The target was a bacterial restriction system protein Mrr-like N-terminal domain-containing protein.

Target sequence: MDSNQSLEQRVVNLEQRVSSLENLFKGSVPSVSATKQISAKEYLLEKGPKSAVEKTLFLGAYLEKYKGRESFTVDDLRGEFRAAREPSPANINDMINKNIKKGFFMEGGTKDEKKTWLLTATGEKFLDSKNE

Starting antibody Fv, numbered sequentially along each chain: VH: DVQLQESGPSLVKPSQTLSLTCSVTGDTSKQDWWSWIRKFPGNRLEYMGYVFNEDITYYNPSLKSRISITRDTSKNQYYLDLNSVTTEDTATYYCANNPFDYWGQGTLVTVSA VL: DIVLTQSPATLSVTPGNSVSLSCRASQSVRNRLHWYQQKSHESPRLLIKARNTLASGIPSRFSGSGSGTDFTLSINSVETEDFGMYFCQQYYDLPFTFGGGTKLEIK

Folding the sequences together gives this model.
Amino acid sequence: MDSNQSLEQRVVNLEQRVSSLENLFKGSVPSVSATKQISAKEYLLEKGPKSAVEKTLFLGAYLEKYKGRESFTVDDLRGEFRAAREPSPANINDMINKNIKKGFFMEGGTKDEKKTWLLTATGEKFLDSKNE
Amino acid sequence: DVQLQESGPSLVKPSQTLSLTCSVTGDTSKQDWWSWIRKFPGNRLEYMGYVFNEDITYYNPSLKSRISITRDTSKNQYYLDLNSVTTEDTATYYCANNPFDYWGQGTLVTVSA
Amino acid sequence: DIVLTQSPATLSVTPGNSVSLSCRASQSVRNRLHWYQQKSHESPRLLIKARNTLASGIPSRFSGSGSGTDFTLSINSVETEDFGMYFCQQYYDLPFTFGGGTKLEIK
Repeated sequence: MDSNQSLEQRVVNLEQRVSSLENLFKGSVPSVSATKQISAKEYLLEKGPKSAVEKTLFLGAYLEKYKGRESFTVDDLRGEFRAAREPSPANINDMINKNIKKGFFMEGGTKDEKKTWLLTATGEKFLDSKNE
Repeated sequence: DVQLQESGPSLVKPSQTLSLTCSVTGDTSKQDWWSWIRKFPGNRLEYMGYVFNEDITYYNPSLKSRISITRDTSKNQYYLDLNSVTTEDTATYYCANNPFDYWGQGTLVTVSA
Repeated sequence: DIVLTQSPATLSVTPGNSVSLSCRASQSVRNRLHWYQQKSHESPRLLIKARNTLASGIPSRFSGSGSGTDFTLSINSVETEDFGMYFCQQYYDLPFTFGGGTKLEIK
């Protein structure tokens, strides 16, 4: 095919091709809005935690990343277990303590007379490595 | 509210162990995380470590082989032991809760022959 | 360890004027930065939690802003009781670390 198109026509063609490629990869470009729509259940399915200790860690990260929490309570975690349709551990505090021993959680202060927790940088790095 | 107070020697000789006590009074029902921080001459602050609940501890790697933080639940007291001190350990030592709402008044410890 | 660099080291101000103090982190600490005031012969006093939340009992002339690596403590209409040392502290990664401090003094 003889390529005698004007520069403007070539730009239009390239823009259409780029738009088509972007549509093929829609949802691949990370944004705050796209990540805000993921559910707790979808998050756990994506991450694949095996134990209650790991599930607690991942739901803590979910609360921080997608629910915008500066810190989270036992009740917050229990609510996310329920929202993810996962059996709640009998002792969520024990799951928290195990994550503290692993260096993944630390104390986040008090909110409404209740203790809160948050992820450490080590906990965040561990979660990132699990998404291989 | 919670009040903290450090106590212990103000002078320690090099190579000895520095031992300090943090005594806590007031409503501690929401407090189970206790830290030690020190301030060197020249206003440099260093986080030393914590004890959480009974026996979960963290120690700054710069101090790991020398530091121990323990508690006596029956007395509401938390302890700092720092082994093998040198003159570079001269500092004001503070205990604090997490997230550092409450600090003790601080105790100056001088390490000198 | 995450290094916090505070500037300026000393800030001279006439009471009634406003000032800003800088804290820069060697890597992102997200929003996990506290500000403290320490006057001579006193223990540190928490001023600002989580980069921008005023601690209990702290006057509203104090405010914090920033995120990631760059943070600012602002004092509107400095009062004579505000003179002293100011420290930032990150709680994103252990060990927690403090800035070298800014001395606020009367001009």

All structures and binding outcomes were computed predictions, not measurements.

Heavy-chain N98D altered a CDR-H3 asparagine that hydrogen-bonded to the backbone of target E107. The predicted consequence for complex formation was a loss. D98 only grazed E107, and the pose shifted, pairing light-chain R51 with target E70. Aspartate lacks the amide donor and was probably repelled by the glutamate.

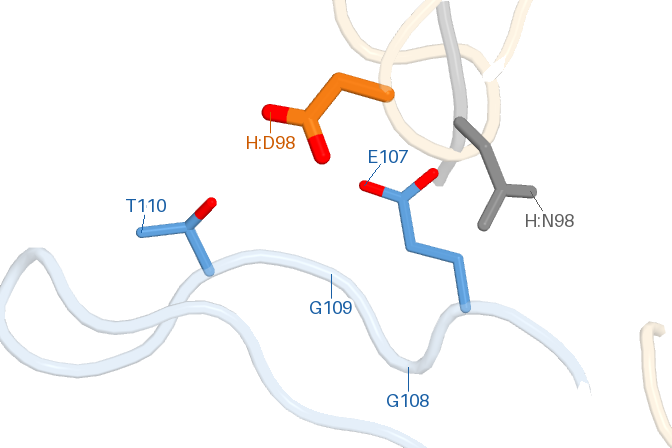
Heavy-chain N98D near target E107 to T110, with the old side chain gray, the new one orange and target residues blue. In every panel, a dashed line is a polar contact in that particular model; some don't hold up in repeat predictions, and the text doesn't count them.

Light-chain Y92G and D93S changed two CDR-L3 residues that packed on helical target A121. Y92 also made a backbone hydrogen bond to A121, and packed against and hydrogen-bonded to target E124. The pair greatly hurt predicted binding. No reliable pose emerged; glycine may have loosened the loop, but neither substitution was isolated.

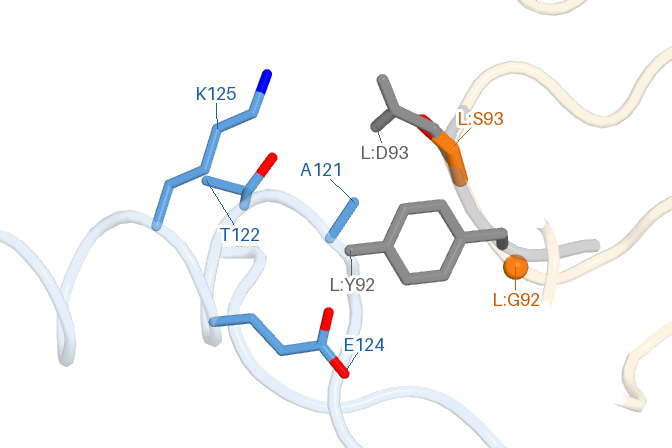
Light-chain Y92G and D93S near target A121, T122 and E124.

Heavy-chain W33F replaced a CDR-H1 tryptophan lying against target I100, M106 and E107. When introduced, it improved predicted binding and gave a new incumbent. F33 kept all three contacts, while heavy-chain Q31 gained hydrogen bonds to target N93 and K115 and packed on W117. The smaller ring probably let the loop settle closer.

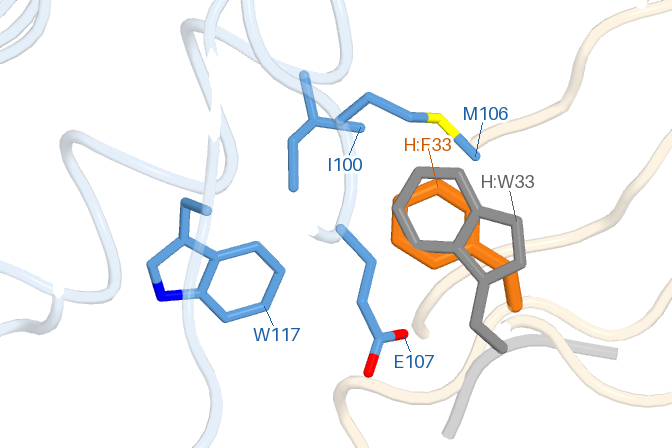
Heavy-chain W33F among target I100, M106, E107 and W117.

The next variant combined heavy-chain Q31Y and P99Y with light-chain D93N. Q31 held the contacts just described, P99 in CDR-H3 grazed target E107 and G109, and D93 packed on target A121. It was predicted to fall behind the incumbent. Y99 packed on E107 and G109, and the asparagine kept A121, but Y31 made no lasting contact and heavy-chain F33 left target M106. Those losses plausibly outweighed new contacts, including a salt bridge from heavy-chain K30 to target E113.

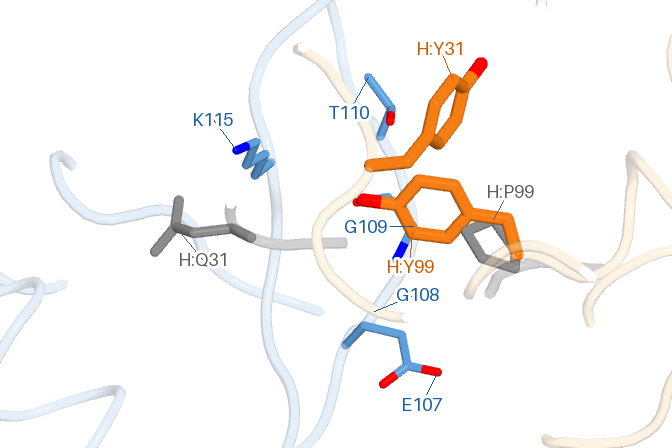
Heavy-chain Q31Y and P99Y near target E107, G109 and K115, with the old binder superposed on the new pose.

Heavy-chain S29Q and F52T were tested with light-chain R32Y. S29 grazed target K115, and F52 in CDR-H2 packed on target N97, I100 and W117. R32 in CDR-L1 formed a salt bridge with target E64, packed on L118 and hydrogen-bonded to the L119 backbone. The predicted result was a large loss, without a dependable pose. Removing an aromatic contact and a charged anchor together probably undermined both chains.

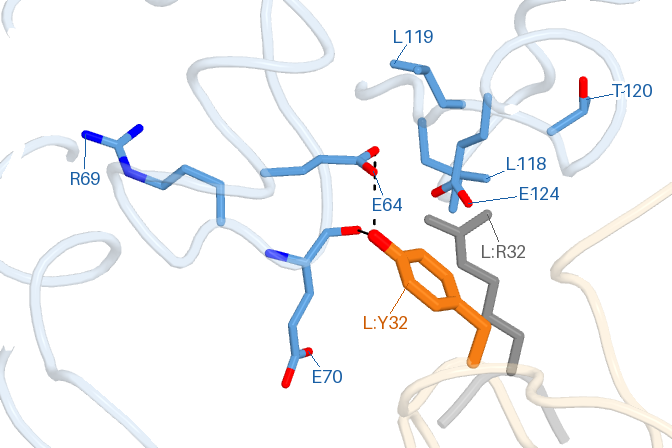
Light-chain R32Y near target E64, L118 and L119.

Heavy-chain D32N, F33Y and P99R followed. D32 in CDR-H1 formed a salt bridge with target K115 but lay near the like-charged E107, which F33 and P99 also touched. The combination severely weakened modelled binding. N32 hydrogen-bonded to K115 and R99 formed a salt bridge with E107, but Y33 lost target M106, and contacts with target N93 and L118 lapsed. The new charge pair apparently could not offset poorer packing.

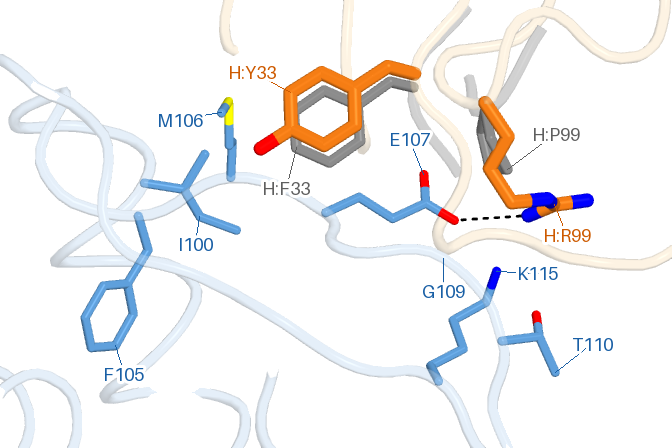
Heavy-chain F33Y and P99R near target I100, M106 and E107.

Heavy-chain D32P alone replaced the same aspartate between target K115 and E107. When introduced, it impaired predicted binding. P32 packed on E107, but neighboring Q31 lost its hydrogen bonds to target N93 and K115 and its packing on W117. Proline's constrained backbone probably distorted the loop.

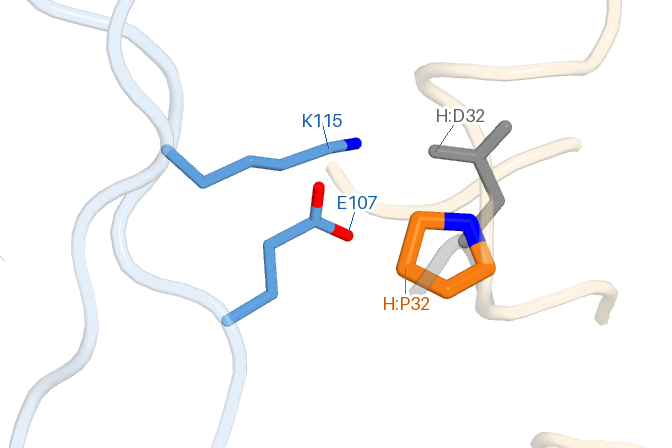
Heavy-chain D32P beside target E107 and K115.

Light-chain N31I and Y92K replaced a CDR-L1 asparagine that brushed target loop residue E70 and the tyrosine against target A121 and E124. This variant was expected to trail the incumbent by far. Its pose was uncertain, leaving no contacts to explain the result or separate the substitutions.

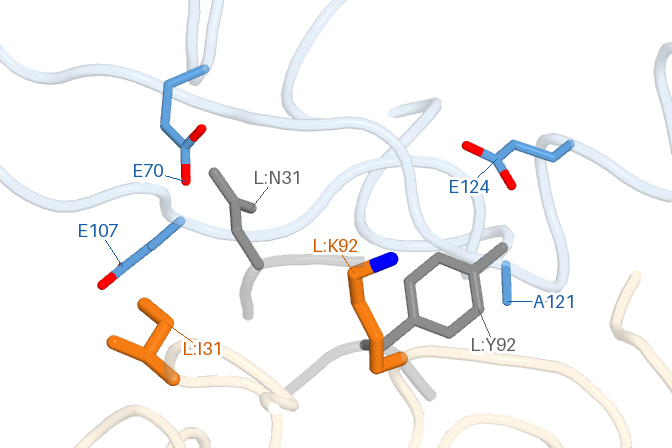
Light-chain Y92K and N31I near target E70, A121 and E124.

Light-chain R32L exchanged the arginine that engaged target E64, L118 and L119. The computed effect on complex formation was a large loss. Leucine retained only the L118 packing, and heavy-chain Q31 lost its contacts despite polar gains elsewhere. The arginine's charge and hydrogen-bond donors therefore seemed to matter beyond its bulk.

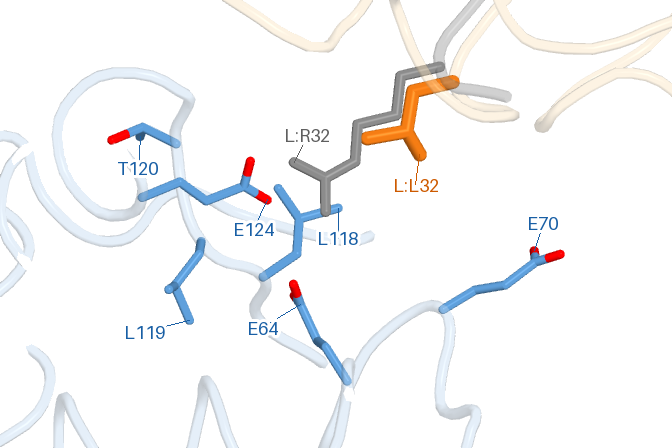
Light-chain R32L near target E64, L118 and L119.

Heavy-chain D32A, at the aspartate beside target K115 and E107, was paired with light-chain L94F, at a CDR-L3 leucine without stable contacts. The pair helped predicted binding and joined W33F in the incumbent. A32 only brushed its neighbors, while F94 packed on target M106 and T120. Heavy-chain F33 gained a backbone hydrogen bond to E107 and light-chain R32 a salt bridge to target E124, although some light-chain contacts with target E64, L118 and E124 lapsed. Relieved repulsion, added aromatic packing or both could have been responsible.

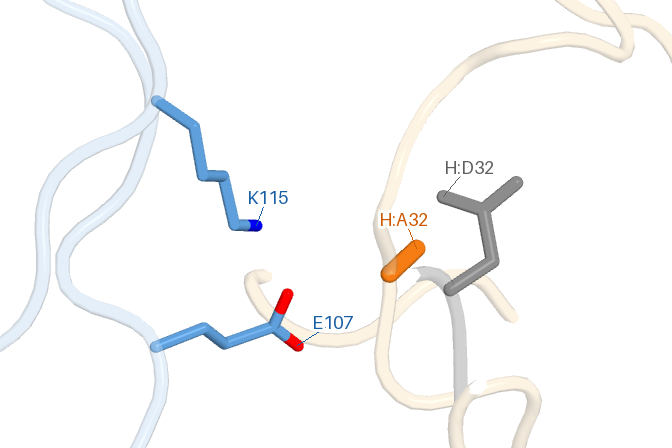
Heavy-chain D32A beside target E107 and K115.

Heavy-chain N53Q, at a CDR-H2 residue skimming target N97, accompanied light-chain Y92L and D93S. Both light-chain residues packed on target A121, and Y92 hydrogen-bonded to A121 and E124. Together the substitutions greatly impaired predicted binding, and no credible pose was found. D93S had now appeared in two such variants, making it a suspect, although it was never isolated.

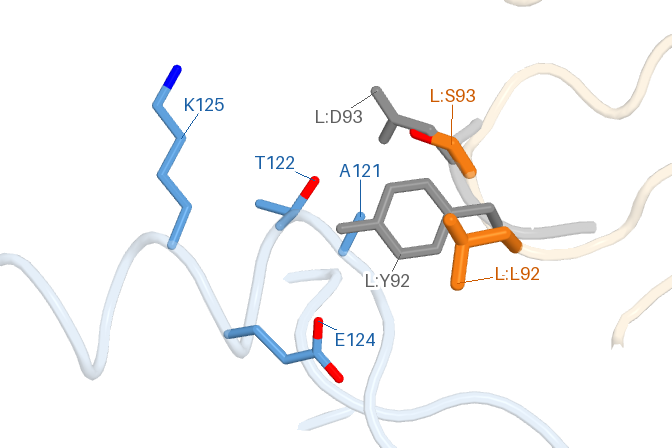
Light-chain Y92L and D93S near target A121, T122 and E124.

Light-chain T53Y enlarged a CDR-L2 residue that had no consistent target contact. It was predicted to land far behind the incumbent. Y53 packed on target E70 and light-chain R51 formed a salt bridge there, but the pose shifted, breaking contacts with target K115, N97 and M106. The peripheral gain probably drew the antibody off its main site.

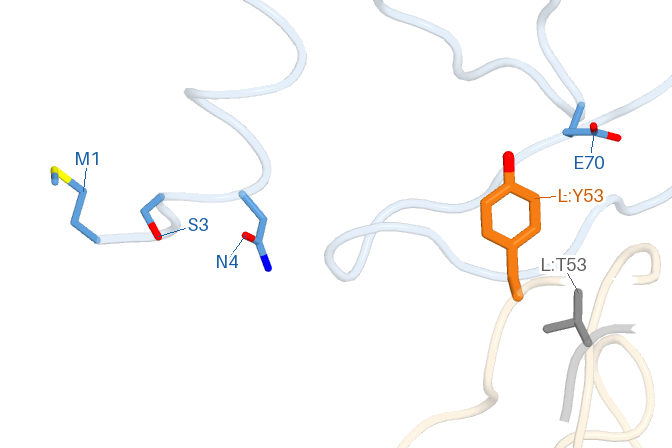
Light-chain T53Y near target E70, M1, S3 and N4.

Heavy-chain F33H and P99Y were combined with light-chain K49M. F33 lay on target I100, M106 and E107, P99 packed on E107 and G109, and framework K49 had no persistent contact. The modelled consequence was a loss. H33 preserved the contacts, Y99 packed on target G108 and G109, and M49 remained unengaged. Heavy-chain I56 left target N97 and light-chain F94 left M106, suggesting a looser fit that could not be assigned to one substitution.

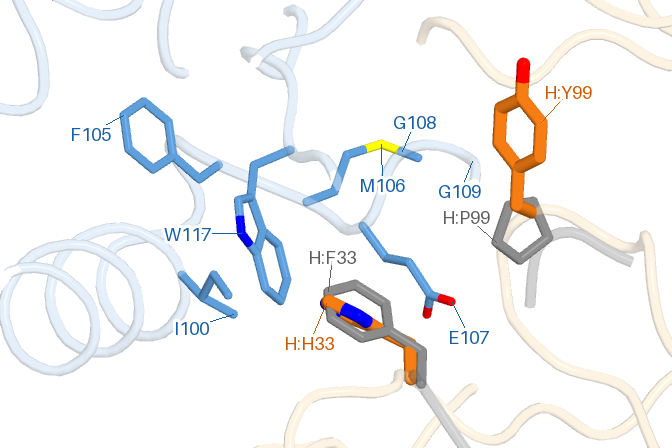
Heavy-chain F33H and P99Y near target I100, M106, E107 and G109.

Heavy-chain F52H replaced the ring packed on target I100 and W117. This hurt predicted binding. H52 kept both contacts and hydrogen-bonded to target N97, while heavy-chain K30 and A32 gained contacts. The contacts did not explain the decline, although a polar ring may suit this hydrophobic patch less well.

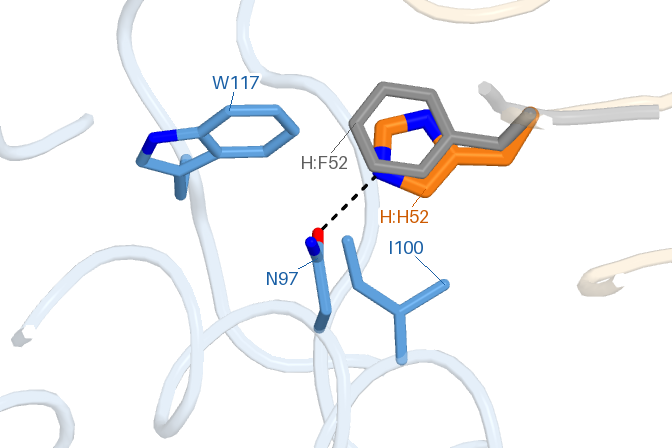
Heavy-chain F52H among target N97, I100 and W117.

Light-chain Y91H changed a CDR-L3 tyrosine in marginal contact with target M106 and L118. When introduced, it sharply reduced predicted binding. H91 grazed M106 and E107, and the pose moved. The tyrosine may have supported the surrounding loops more than its slight contacts implied.

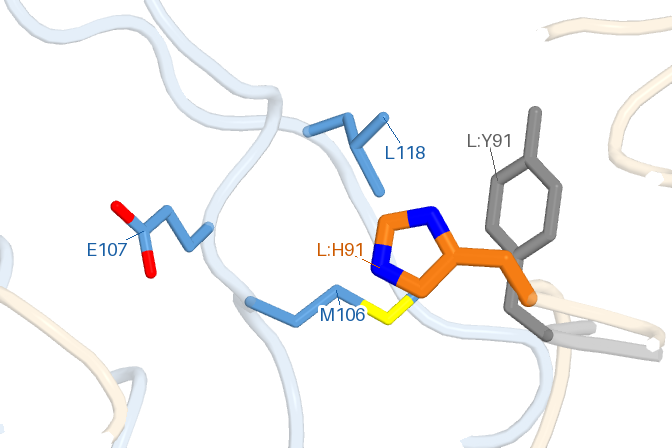
Light-chain Y91H near target M106, E107 and L118.

Heavy-chain K30T was tested with light-chain V29I and Y92L. K30 and V29, in their chains' first CDRs, lacked steady contacts, whereas Y92 engaged target A121 and E124. The variant was predicted to come out ahead and became the incumbent. T30 and I29 stayed unengaged, and L92 kept the A121 packing and backbone bond while losing the E124 bond. Light-chain D93 gained hydrogen bonds to the backbone and side chain of target T122, near the start of a helix, where aspartate is often favorable. No substitution could be credited alone, but leucine was evidently tolerated here with D93 retained.

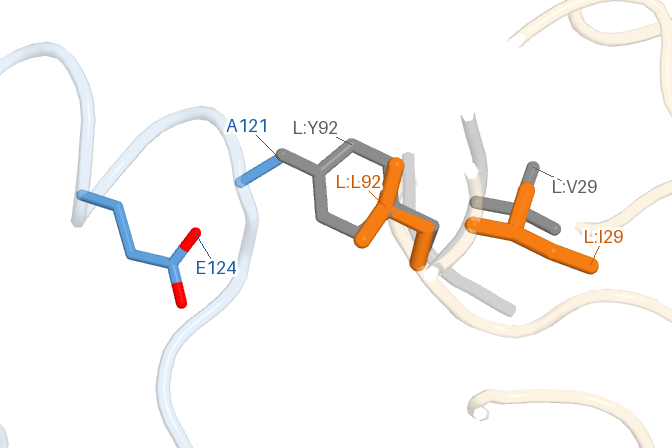
Light-chain Y92L and V29I near target A121 and E124.

This was the best design overall, with a confidently modelled interface and far better predicted binding than the start. It carried heavy-chain K30T, D32A and W33F and light-chain V29I, Y92L and L94F.

Final sequence: VH: DVQLQESGPSLVKPSQTLSLTCSVTGDTSTQAFWSWIRKFPGNRLEYMGYVFNEDITYYNPSLKSRISITRDTSKNQYYLDLNSVTTEDTATYYCANNPFDYWGQGTLVTVSA VL: DIVLTQSPATLSVTPGNSVSLSCRASQSIRNRLHWYQQKSHESPRLLIKARNTLASGIPSRFSGSGSGTDFTLSINSVETEDFGMYFCQQYLDFPFTFGGGTKLEIK

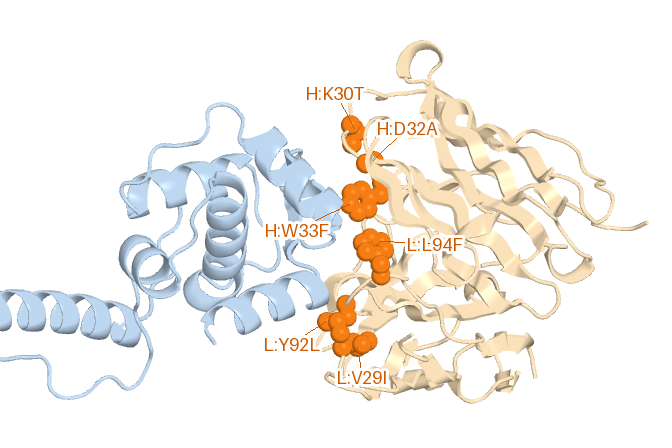
The final complex, with the target pale blue, the binder pale orange and side chains that differ from the start as orange spheres.

Overall, the predictions favored nonpolar aromatic rings over target I100, M106 and W117, supplied by phenylalanines at heavy-chain 33 and 52 and light-chain 94 and 96. Heavy-chain Q31 bonded to target K115, and I56 packed on the helix at target N97 and K101. Acidic target E64 and E124 favored arginine, above all light-chain R32, supported by R30. At target A121 and T122, the preferred arrangement was backbone bonding and packing from light-chain 92 beside an aspartate at 93. A small, neutral residue sufficed at heavy-chain 32.

The predictions disfavored aspartate at heavy-chain 98 near target E107, proline at heavy-chain 32, histidine at heavy-chain 52 or light-chain 91, loss of light-chain R32, and bulk at light-chain 53 reaching toward target E70. Larger residues at heavy-chain 99 and serine at light-chain 93 appeared only in losing combinations, so the evidence against them was weaker.